The starting design is an 80-residue minibinder, two helices joined by a short loop, set against a cyclic nucleotide-binding domain-containing protein from Enterobacterales. Nothing here has been tested at the bench: the structures and every change in binding are computed.

The target sequence is: MKNINDSALKERFILTNRLSAIINPSLLATLRLVKIDAGEYLMTQNTYLTHLYFLVDGKLQVERHNPNGTHAVYSFETPFSVVGEMELFSIKKSKAVGSVQALTDSWLLTLPVEAVKEHAMNDPAFLLFMCQNLSHKLLHNSLIHSSGAISVESKLRKFLLIKTQNEGATIQLEKRESLAAMLGVSVRQLNRALIKLAQQGIIQHKNKTLKVINPVRLSDFPADKSELV

The starting binder is: SEDEEEFEEEQEQIEYILEILENLIKLLKKILKEFKLSEKNKRTIKEVLRMLIPLYYFYEGQANEVKKEIEKERKKKKKK

This is the structural model for those sequences.
Amino acid sequence: MKNINDSALKERFILTNRLSAIINPSLLATLRLVKIDAGEYLMTQNTYLTHLYFLVDGKLQVERHNPNGTHAVYSFETPFSVVGEMELFSIKKSKAVGSVQALTDSWLLTLPVEAVKEHAMNDPAFLLFMCQNLSHKLLHNSLIHSSGAISVESKLRKFLLIKTQNEGATIQLEKRESLAAMLGVSVRQLNRALIKLAQQGIIQHKNKTLKVINPVRLSDFPADKSELV
Amino acid sequence: SEDEEEFEEEQEQIEYILEILENLIKLLKKILKEFKLSEKNKRTIKEVLRMLIPLYYFYEGQANEVKKEIEKERKKKKKK
Repeated sequence: MKNINDSALKERFILTNRLSAIINPSLLATLRLVKIDAGEYLMTQNTYLTHLYFLVDGKLQVERHNPNGTHAVYSFETPFSVVGEMELFSIKKSKAVGSVQALTDSWLLTLPVEAVKEHAMNDPAFLLFMCQNLSHKLLHNSLIHSSGAISVESKLRKFLLIKTQNEGATIQLEKRESLAAMLGVSVRQLNRALIKLAQQGIIQHKNKTLKVINPVRLSDFPADKSELV
Repeated sequence: SEDEEEFEEEQEQIEYILEILENLIKLLKKILKEFKLSEKNKRTIKEVLRMLIPLYYFYEGQANEVKKEIEKERKKKKKK
């Protein structure tokens, strides 16, 4: 990871991504532009979070290595996105929950976590942005169930429900291999589950486009639970 | 067993997500209550809460399902 001393490039990324609207001047003074080469790790699982990162160019992969030696891909990050925000909001853990690897040469704006804690944790604009970003990630990223306990259909229903809440009834599916990996299932199992939901009249599937015909049957939500906390 | 360990790891991951969601919901409610906000920001917070609360209950339901599977695996182990 290299510090990039190009003030014009740094300022262009700040303006393009409207960072001045969410980062106050005290925090902006700590902001650095860095480059990470393809294949290098930005964050390593179980290490302490040192910086908050904003991906402004490139592509990252988020993964976790389980104690049994397996690993799972959680998500891919594309510009503009934030990395490290989950750890920032965890009371019990300040350690990275997953490893983050650059898939391509990538450029990031960085903030020291201590500067964030000192200057931004009482700033409504910053906090609102971070909460919006994290909530969108949780709504878009499926939690991959690595066990066989939860059926492929249940995993698919959950994924589609989250997608529908964010994209509406017509959604674009990832490539089959990527979606199967995100759900922790084989492509054959995924395709079988898609066919089953279509036969039940819950979805209509053509190529990479999916329309949810009956979203009520997709969800197991009781009518009143949406108001509980 | 290997299946029990996988379920326990999944349970830990889900409980971590529930912690994050709970903290986000509490934080957004605190911001809404304690800060002077524009009407636009108030609407945005309420919209985000409307999305997060159902997601919390989804993960809570998943945690309960995984817990049941852990109990089933323990019962299989006792019967053998």

The binder's first helix runs from the target's Arg64 and Pro67, past Met86 and Phe89, to Leu127, presenting Tyr16, Ile20, Leu24, Leu27 and Ile31 along the way. Phe35, in the binder's loop, rests against the target's Pro124. The second helix returns along the target's Leu128, Ser135 and Leu139 toward Ile150. Each new design is made from the best so far, the working design, and compared with it.

With E10N and V66T, predicted binding stays about where it was. The binder's Glu10 hydrogen-bonds to the target's Ser147, while Asn10 finds no lasting partner. Val66 only grazes the target's Ile150, Thr66 makes no regular contact, and the pose shifts. Neither original contact seems essential, and the starting design stays in place.

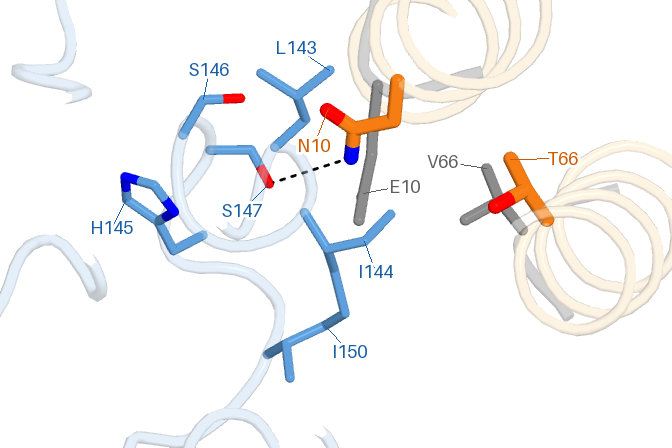
E10N and V66T near the target's Ser147 and Ile150, with old side chains in gray, new ones in orange and target residues in blue. Throughout, dashed lines are the polar contacts of just the one model drawn; the text goes by what most predictions agree on, which may be fewer bonds.

The E10Y and Q13L design is predicted to outperform the starting one. Tyr10 trades the hydrogen bond for contact with the target's Ile144, Ser147, Ala149 and Ile150. Leu13 still lies against the target's Arg64, as Gln13 did, and adds Leu143 and Ile144. Covering these largely nonpolar residues with greasier side chains plausibly helps, though the credit cannot be divided. Both mutations enter the working design.

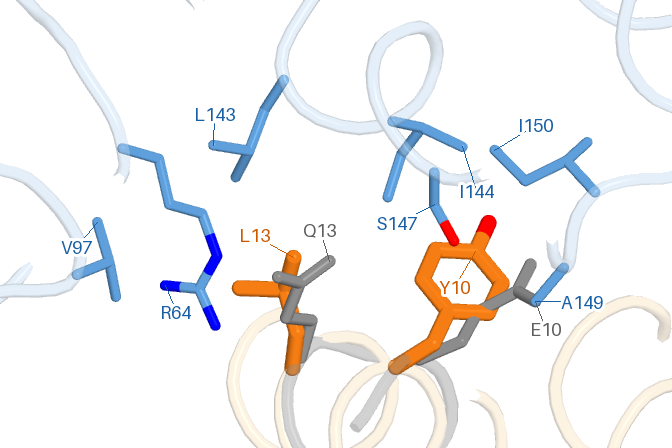
E10Y and Q13L beside the target's Arg64, Leu143, Ile144 and Ile150.

Adding L49A improves predicted engagement of the target. Leu49, on the binder's second helix, has no consistent target contact, whereas Ala49 meets the target's Leu228. The smaller side chain may let that end of the target approach. Elsewhere, the binder's Leu13 gains the target's Tyr74, while Tyr10 loses Ile144, Ala149 and Ile150, so the effect is not purely local. L49A is carried forward.

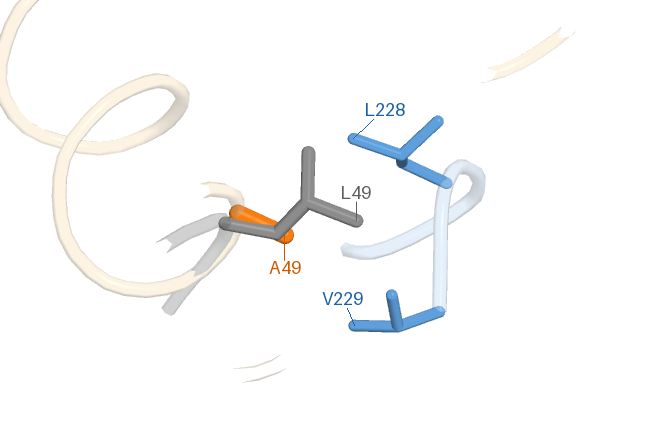
L49A with the target's Leu228 and Val229.

Taken together, R50K and Q62E may well leave modelled binding as tight as before. Arg50 has no regular partner, while residue 50 as lysine forms a backbone hydrogen bond with the target's Gln165. Glu62 swaps Gln62's contact with the target's Ile150 for a hydrogen bond to Ser154. Losses elsewhere, including the bond from the binder's Lys30 to the target's Asn122, may offset these gains. Neither mutation is kept.

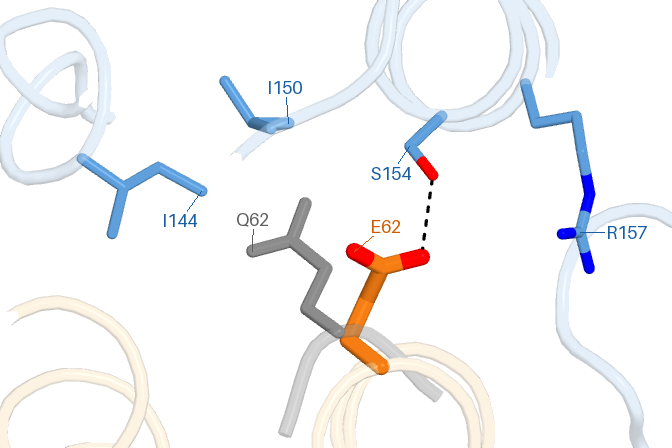
Q62E among the target's Ile150, Ser154 and Arg157.

When it comes to E2K, E9D and E19D, computed binding holds roughly steady. Lys2 merely brushes the target's Asn68, as Glu2 did. Asp9 keeps the salt bridge to the target's Arg64 but lets go of Pro67. Asp19 retains hydrogen bonds to the target's Ser90 and the Ile91 backbone, losing the one to the Lys92 backbone. The shorter acids appear to do much the same job, and the working design is unchanged.

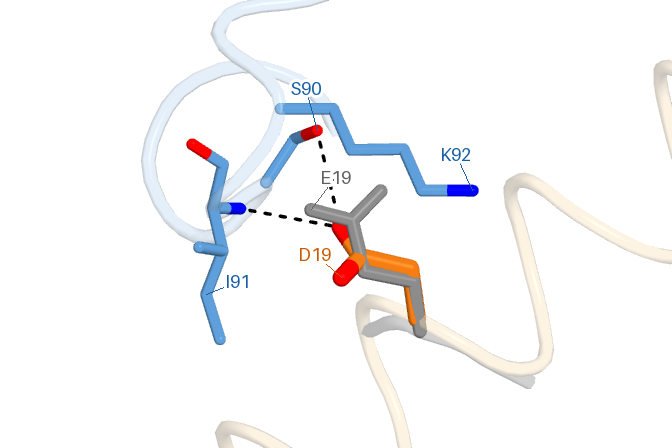
E19D next to the target's Ser90, Ile91 and Lys92.

The design carrying Y16E, I31M and L55K falls far below the working design in predicted binding. Tyr16 spreads across the target's Met86, Ser90, Lys93 and Val97, but Glu16 hardly reaches even Val97. Lys55 abandons the target's Leu138 and Leu139, which Leu55 covered. Met31 preserves Ile31's contacts with the target's Leu127 and Leu128 and adds Pro124. The new charges are the likelier culprits, since burying a charge against nonpolar surface is costly, but neither is isolated. All three are dropped.

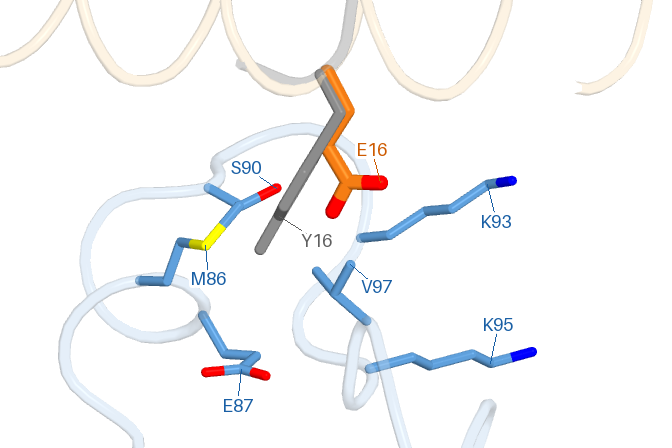
Y16E facing the target's Met86, Ser90, Lys93 and Val97.

The predicted effect of P54E is weaker binding. Pro54 only skims the target's Ser219, while Glu54 leans on Ile162, an awkward neighbor for a carboxylate. The pose moves, and the binder's Ile20 loses the target's Leu134. Proline often bends a helix, so the cost could come from a changed shape as well as from the charge. Pro54 stays.

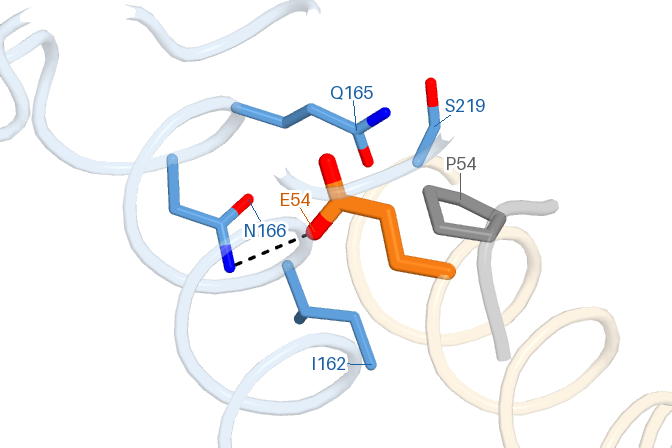
P54E near the target's Ile162, Gln165 and Ser219.

As a pair, L13I and L24Y are expected to bind less tightly than the working design. Ile13 keeps the target's Arg64 but loses Tyr74. Tyr24 retains Leu24's contacts with the target's Phe89, Cys131 and Leu134, adding Met130 and a hydrogen bond to the Glu85 backbone. Those additions may be misleading: the binder's Tyr16 loses the target's Met86 and its Ile20 loses Ser90, as though the bulky ring were nudging the helix aside. Neither mutation is retained.

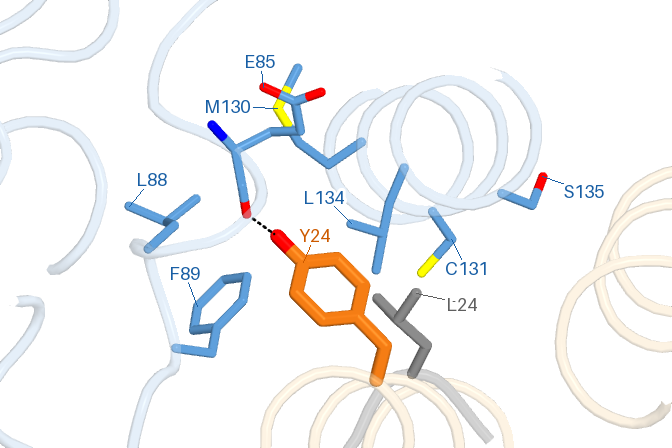
L24Y among the target's Glu85, Phe89, Met130, Cys131 and Leu134.

With I20V and L27W, predicted binding gets worse. Val20 keeps the target's Ser90 and gains Met86 and Phe89, but gives up the Leu134 that Ile20 reached. Trp27 holds the target's Phe89 and Leu127 while exchanging Cys131 for Met121. Both positions thus leave residues on the same target helix, which may matter, though the contacts do not settle the cause. The pair is set aside.

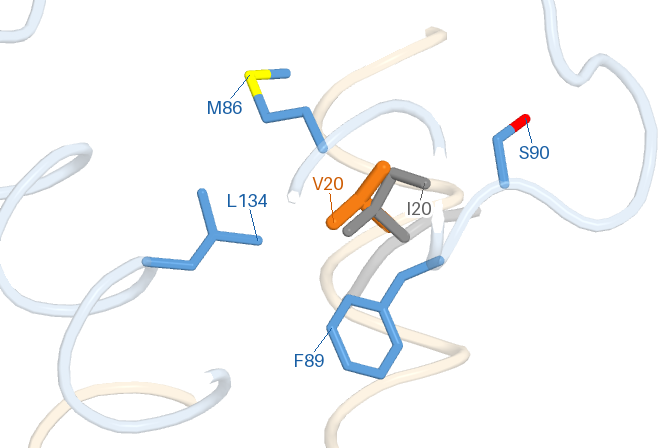
I20V with the target's Met86, Phe89, Ser90 and Leu134.

The E9D and L24M design comes out ahead of the working design in predicted binding. Asp9 matches Glu9's salt bridge to the target's Arg64 and its contact with Pro67. Met24 touches the same target residues as Leu24: Phe89, Cys131 and Leu134. Flexible methionine may fit this hollow more comfortably, and the binder's Leu13 and Tyr16 gain the target's Val97 and Ser94 respectively, but the contacts offer no clear explanation. Both mutations are carried forward.

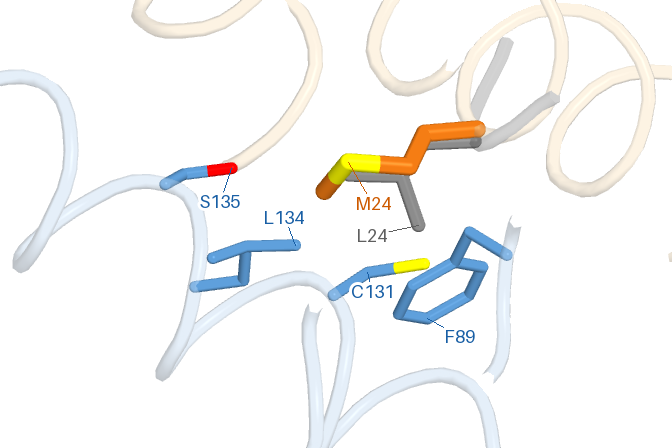
L24M against the target's Phe89, Cys131 and Leu134.

For L27R, computed engagement is comparable to the working design's. Arg27 keeps Leu27's contacts with the target's Phe89 and Leu127 and extends to Met121. Arginine's long hydrocarbon stem can probably stand in for leucine while its charged tip stays near water. With no clear gain, Leu27 remains.

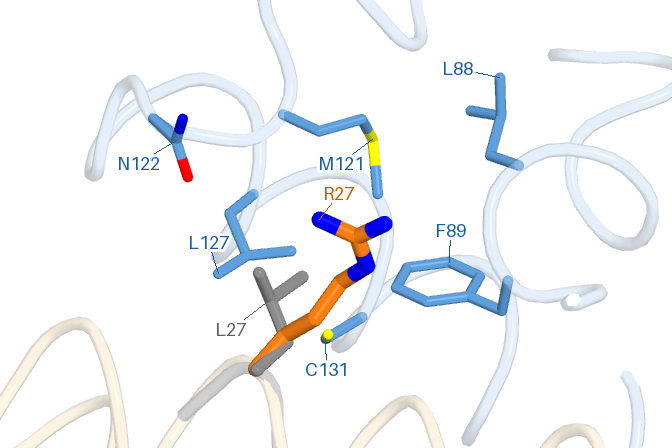
L27R alongside the target's Phe89, Met121 and Leu127.

Together, K30R, L55I and Q62E are predicted to bind more tightly than the working design. Lys30 by now only grazes the target's Asn122, whereas Arg30 hydrogen-bonds to it and to the Met121 backbone. Ile55 preserves Leu55's contacts with the target's Ser135, Leu138 and Leu139. Glu62 leaves the target's Ile150 and hydrogen-bonds to both the side chain and backbone of Ser147. These polar links to target loops are a plausible source of the gain, although Q62E brought none in its earlier pairing, where it bonded to Ser154. All three join the working design.

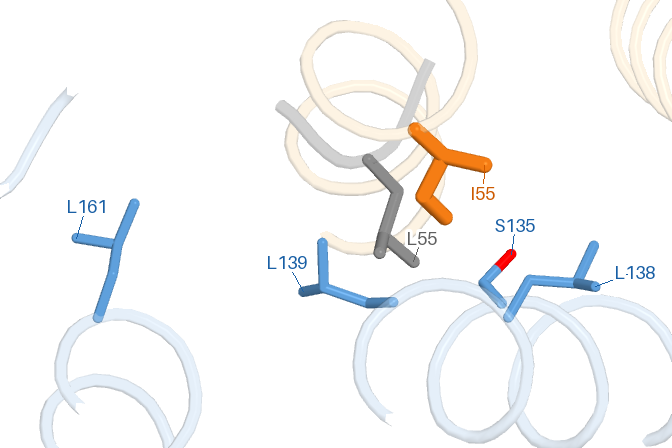
L55I beside the target's Ser135, Leu138 and Leu139.

When F35Y, P54E and A63L are combined, modelled binding declines. Tyr35 keeps Phe35's contact with the target's Pro124 and hydrogen-bonds to the Asn122 backbone. Pro54 now sits against the target's Leu139 and Phe221, and Glu54 loses both. Position 63 stays clear of the target as either alanine or leucine. P54E is the main suspect, having already lowered predicted binding alone. None is kept.

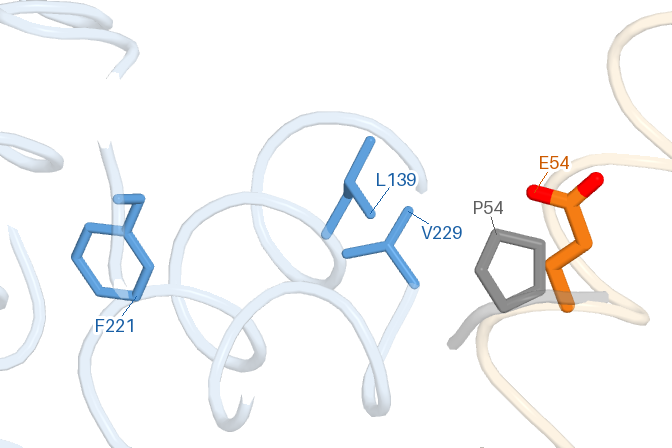
P54E with the target's Leu139 and Phe221.

The Y16L, N23D and F58I design underperforms the working design by a wide predicted margin. Leu16 holds only the target's Val97, surrendering Met86 and Ser90. Asp23 hydrogen-bonds to the target's Ile91 backbone, whereas Asn23 bonded to that of Phe89. Ile58 meets the target's Lys158 in place of Phe58's partners, Ser142 and Ile150. Removing two broad aromatic rings probably costs too much contact area, though the individual shares are unknown. The mutations are discarded.

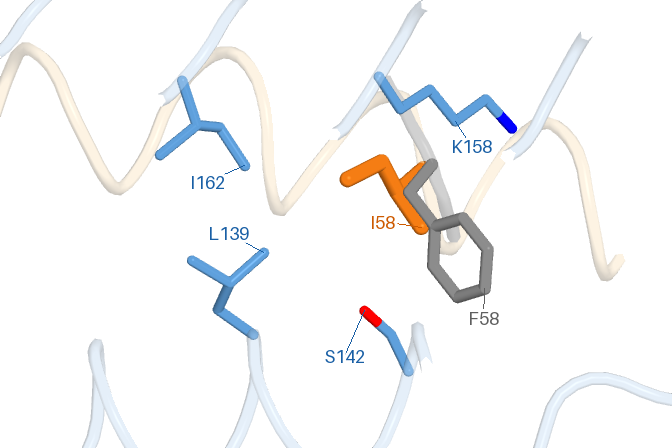
F58I near the target's Ser142 and Lys158, with the old binder laid onto the new pose.

With F35Y and T44E, predicted engagement is reduced. This time Tyr35 slips off the target's Pro124 and scarcely meets Asn122. Glu44 presses against the target's Leu128, which Thr44 only brushed, and the binder's Ile31 and Asn41 both lose that leucine. An acid may be intruding on a nonpolar patch, though the tyrosine could share the blame. The working design stands.

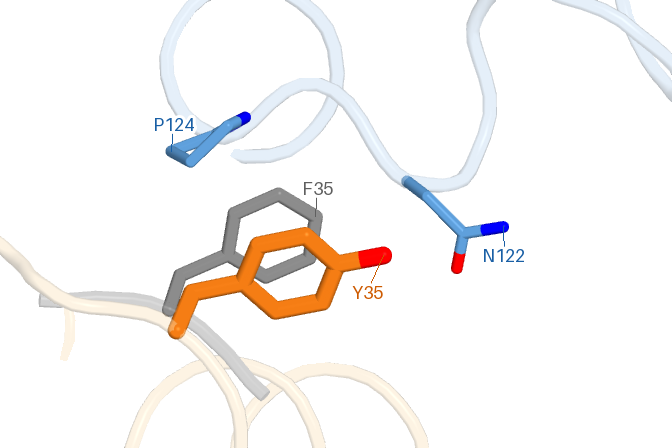
F35Y by the target's Asn122 and Pro124.

As a set, Y10E, M51L and E69Y may well loosen modelled binding. Tyr10 now lies against the target's His145 and hydrogen-bonds to its backbone, while Glu10 makes only glancing contact with Ile144 and Ser147. Leu51 keeps the target's Ser135 and finds Gln165, but loses Met51's contacts with His136 and Leu139. Neither residue at position 69 engages the target. Lost coverage at 10 and 51 is the likely cause, and the set is not adopted.

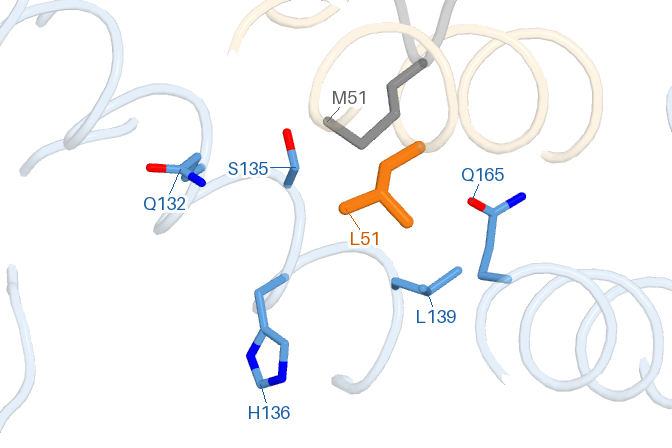
M51L among the target's Ser135, His136, Leu139 and Gln165.

The best design overall carries E9D, E10Y, Q13L, L24M, K30R, L49A, L55I and Q62E. It is predicted to bind far better than the start, with a confidently modelled interface.

Its sequence is: SEDEEEFEDYQELIEYILEILENMIKLLKRILKEFKLSEKNKRTIKEVARMLIPIYYFYEGEANEVKKEIEKERKKKKKK

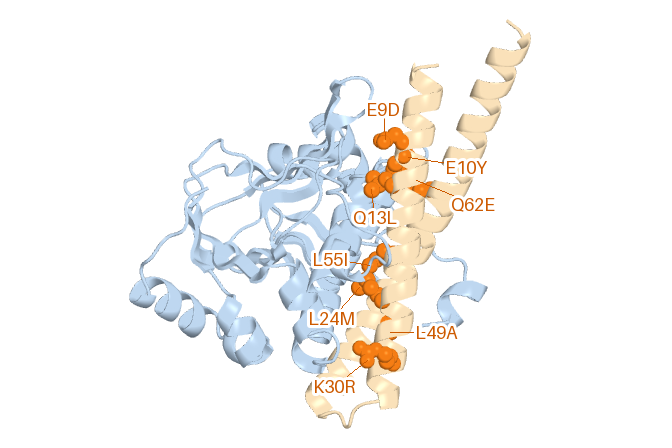
The final complex, with the target in pale blue, the binder in pale orange and the side chains that differ from the start as orange spheres.

For this target, the predictions favor a largely nonpolar face across both binder helices. On the first, that means tyrosine at 16 over the target's Met86, Ser90 and Val97, with Leu13, Ile20, Met24 and Ile31 forming an aliphatic stripe from Val97 past Phe89 to Leu127. Position 27 accepts leucine or arginine. On the second helix, Met51, Pro54 and a leucine or isoleucine at 55 cover the target's Leu139, Phe58 reaches Ser142 and Ile150, and a small residue suits 49.

Around that core, the favored designs place an acid at binder position 9 for the target's Arg64, Tyr10 by His145, Arg30 at Met121 and Asn122, Phe35 against Pro124, and Glu62 at Ser147. The predictions argue against glutamate at 54 and, less certainly because these changes came in groups, against charges at 16, 44 or 55, smaller residues in place of the rings at 10, 16 and 58, and tyrosine at 24 or 35.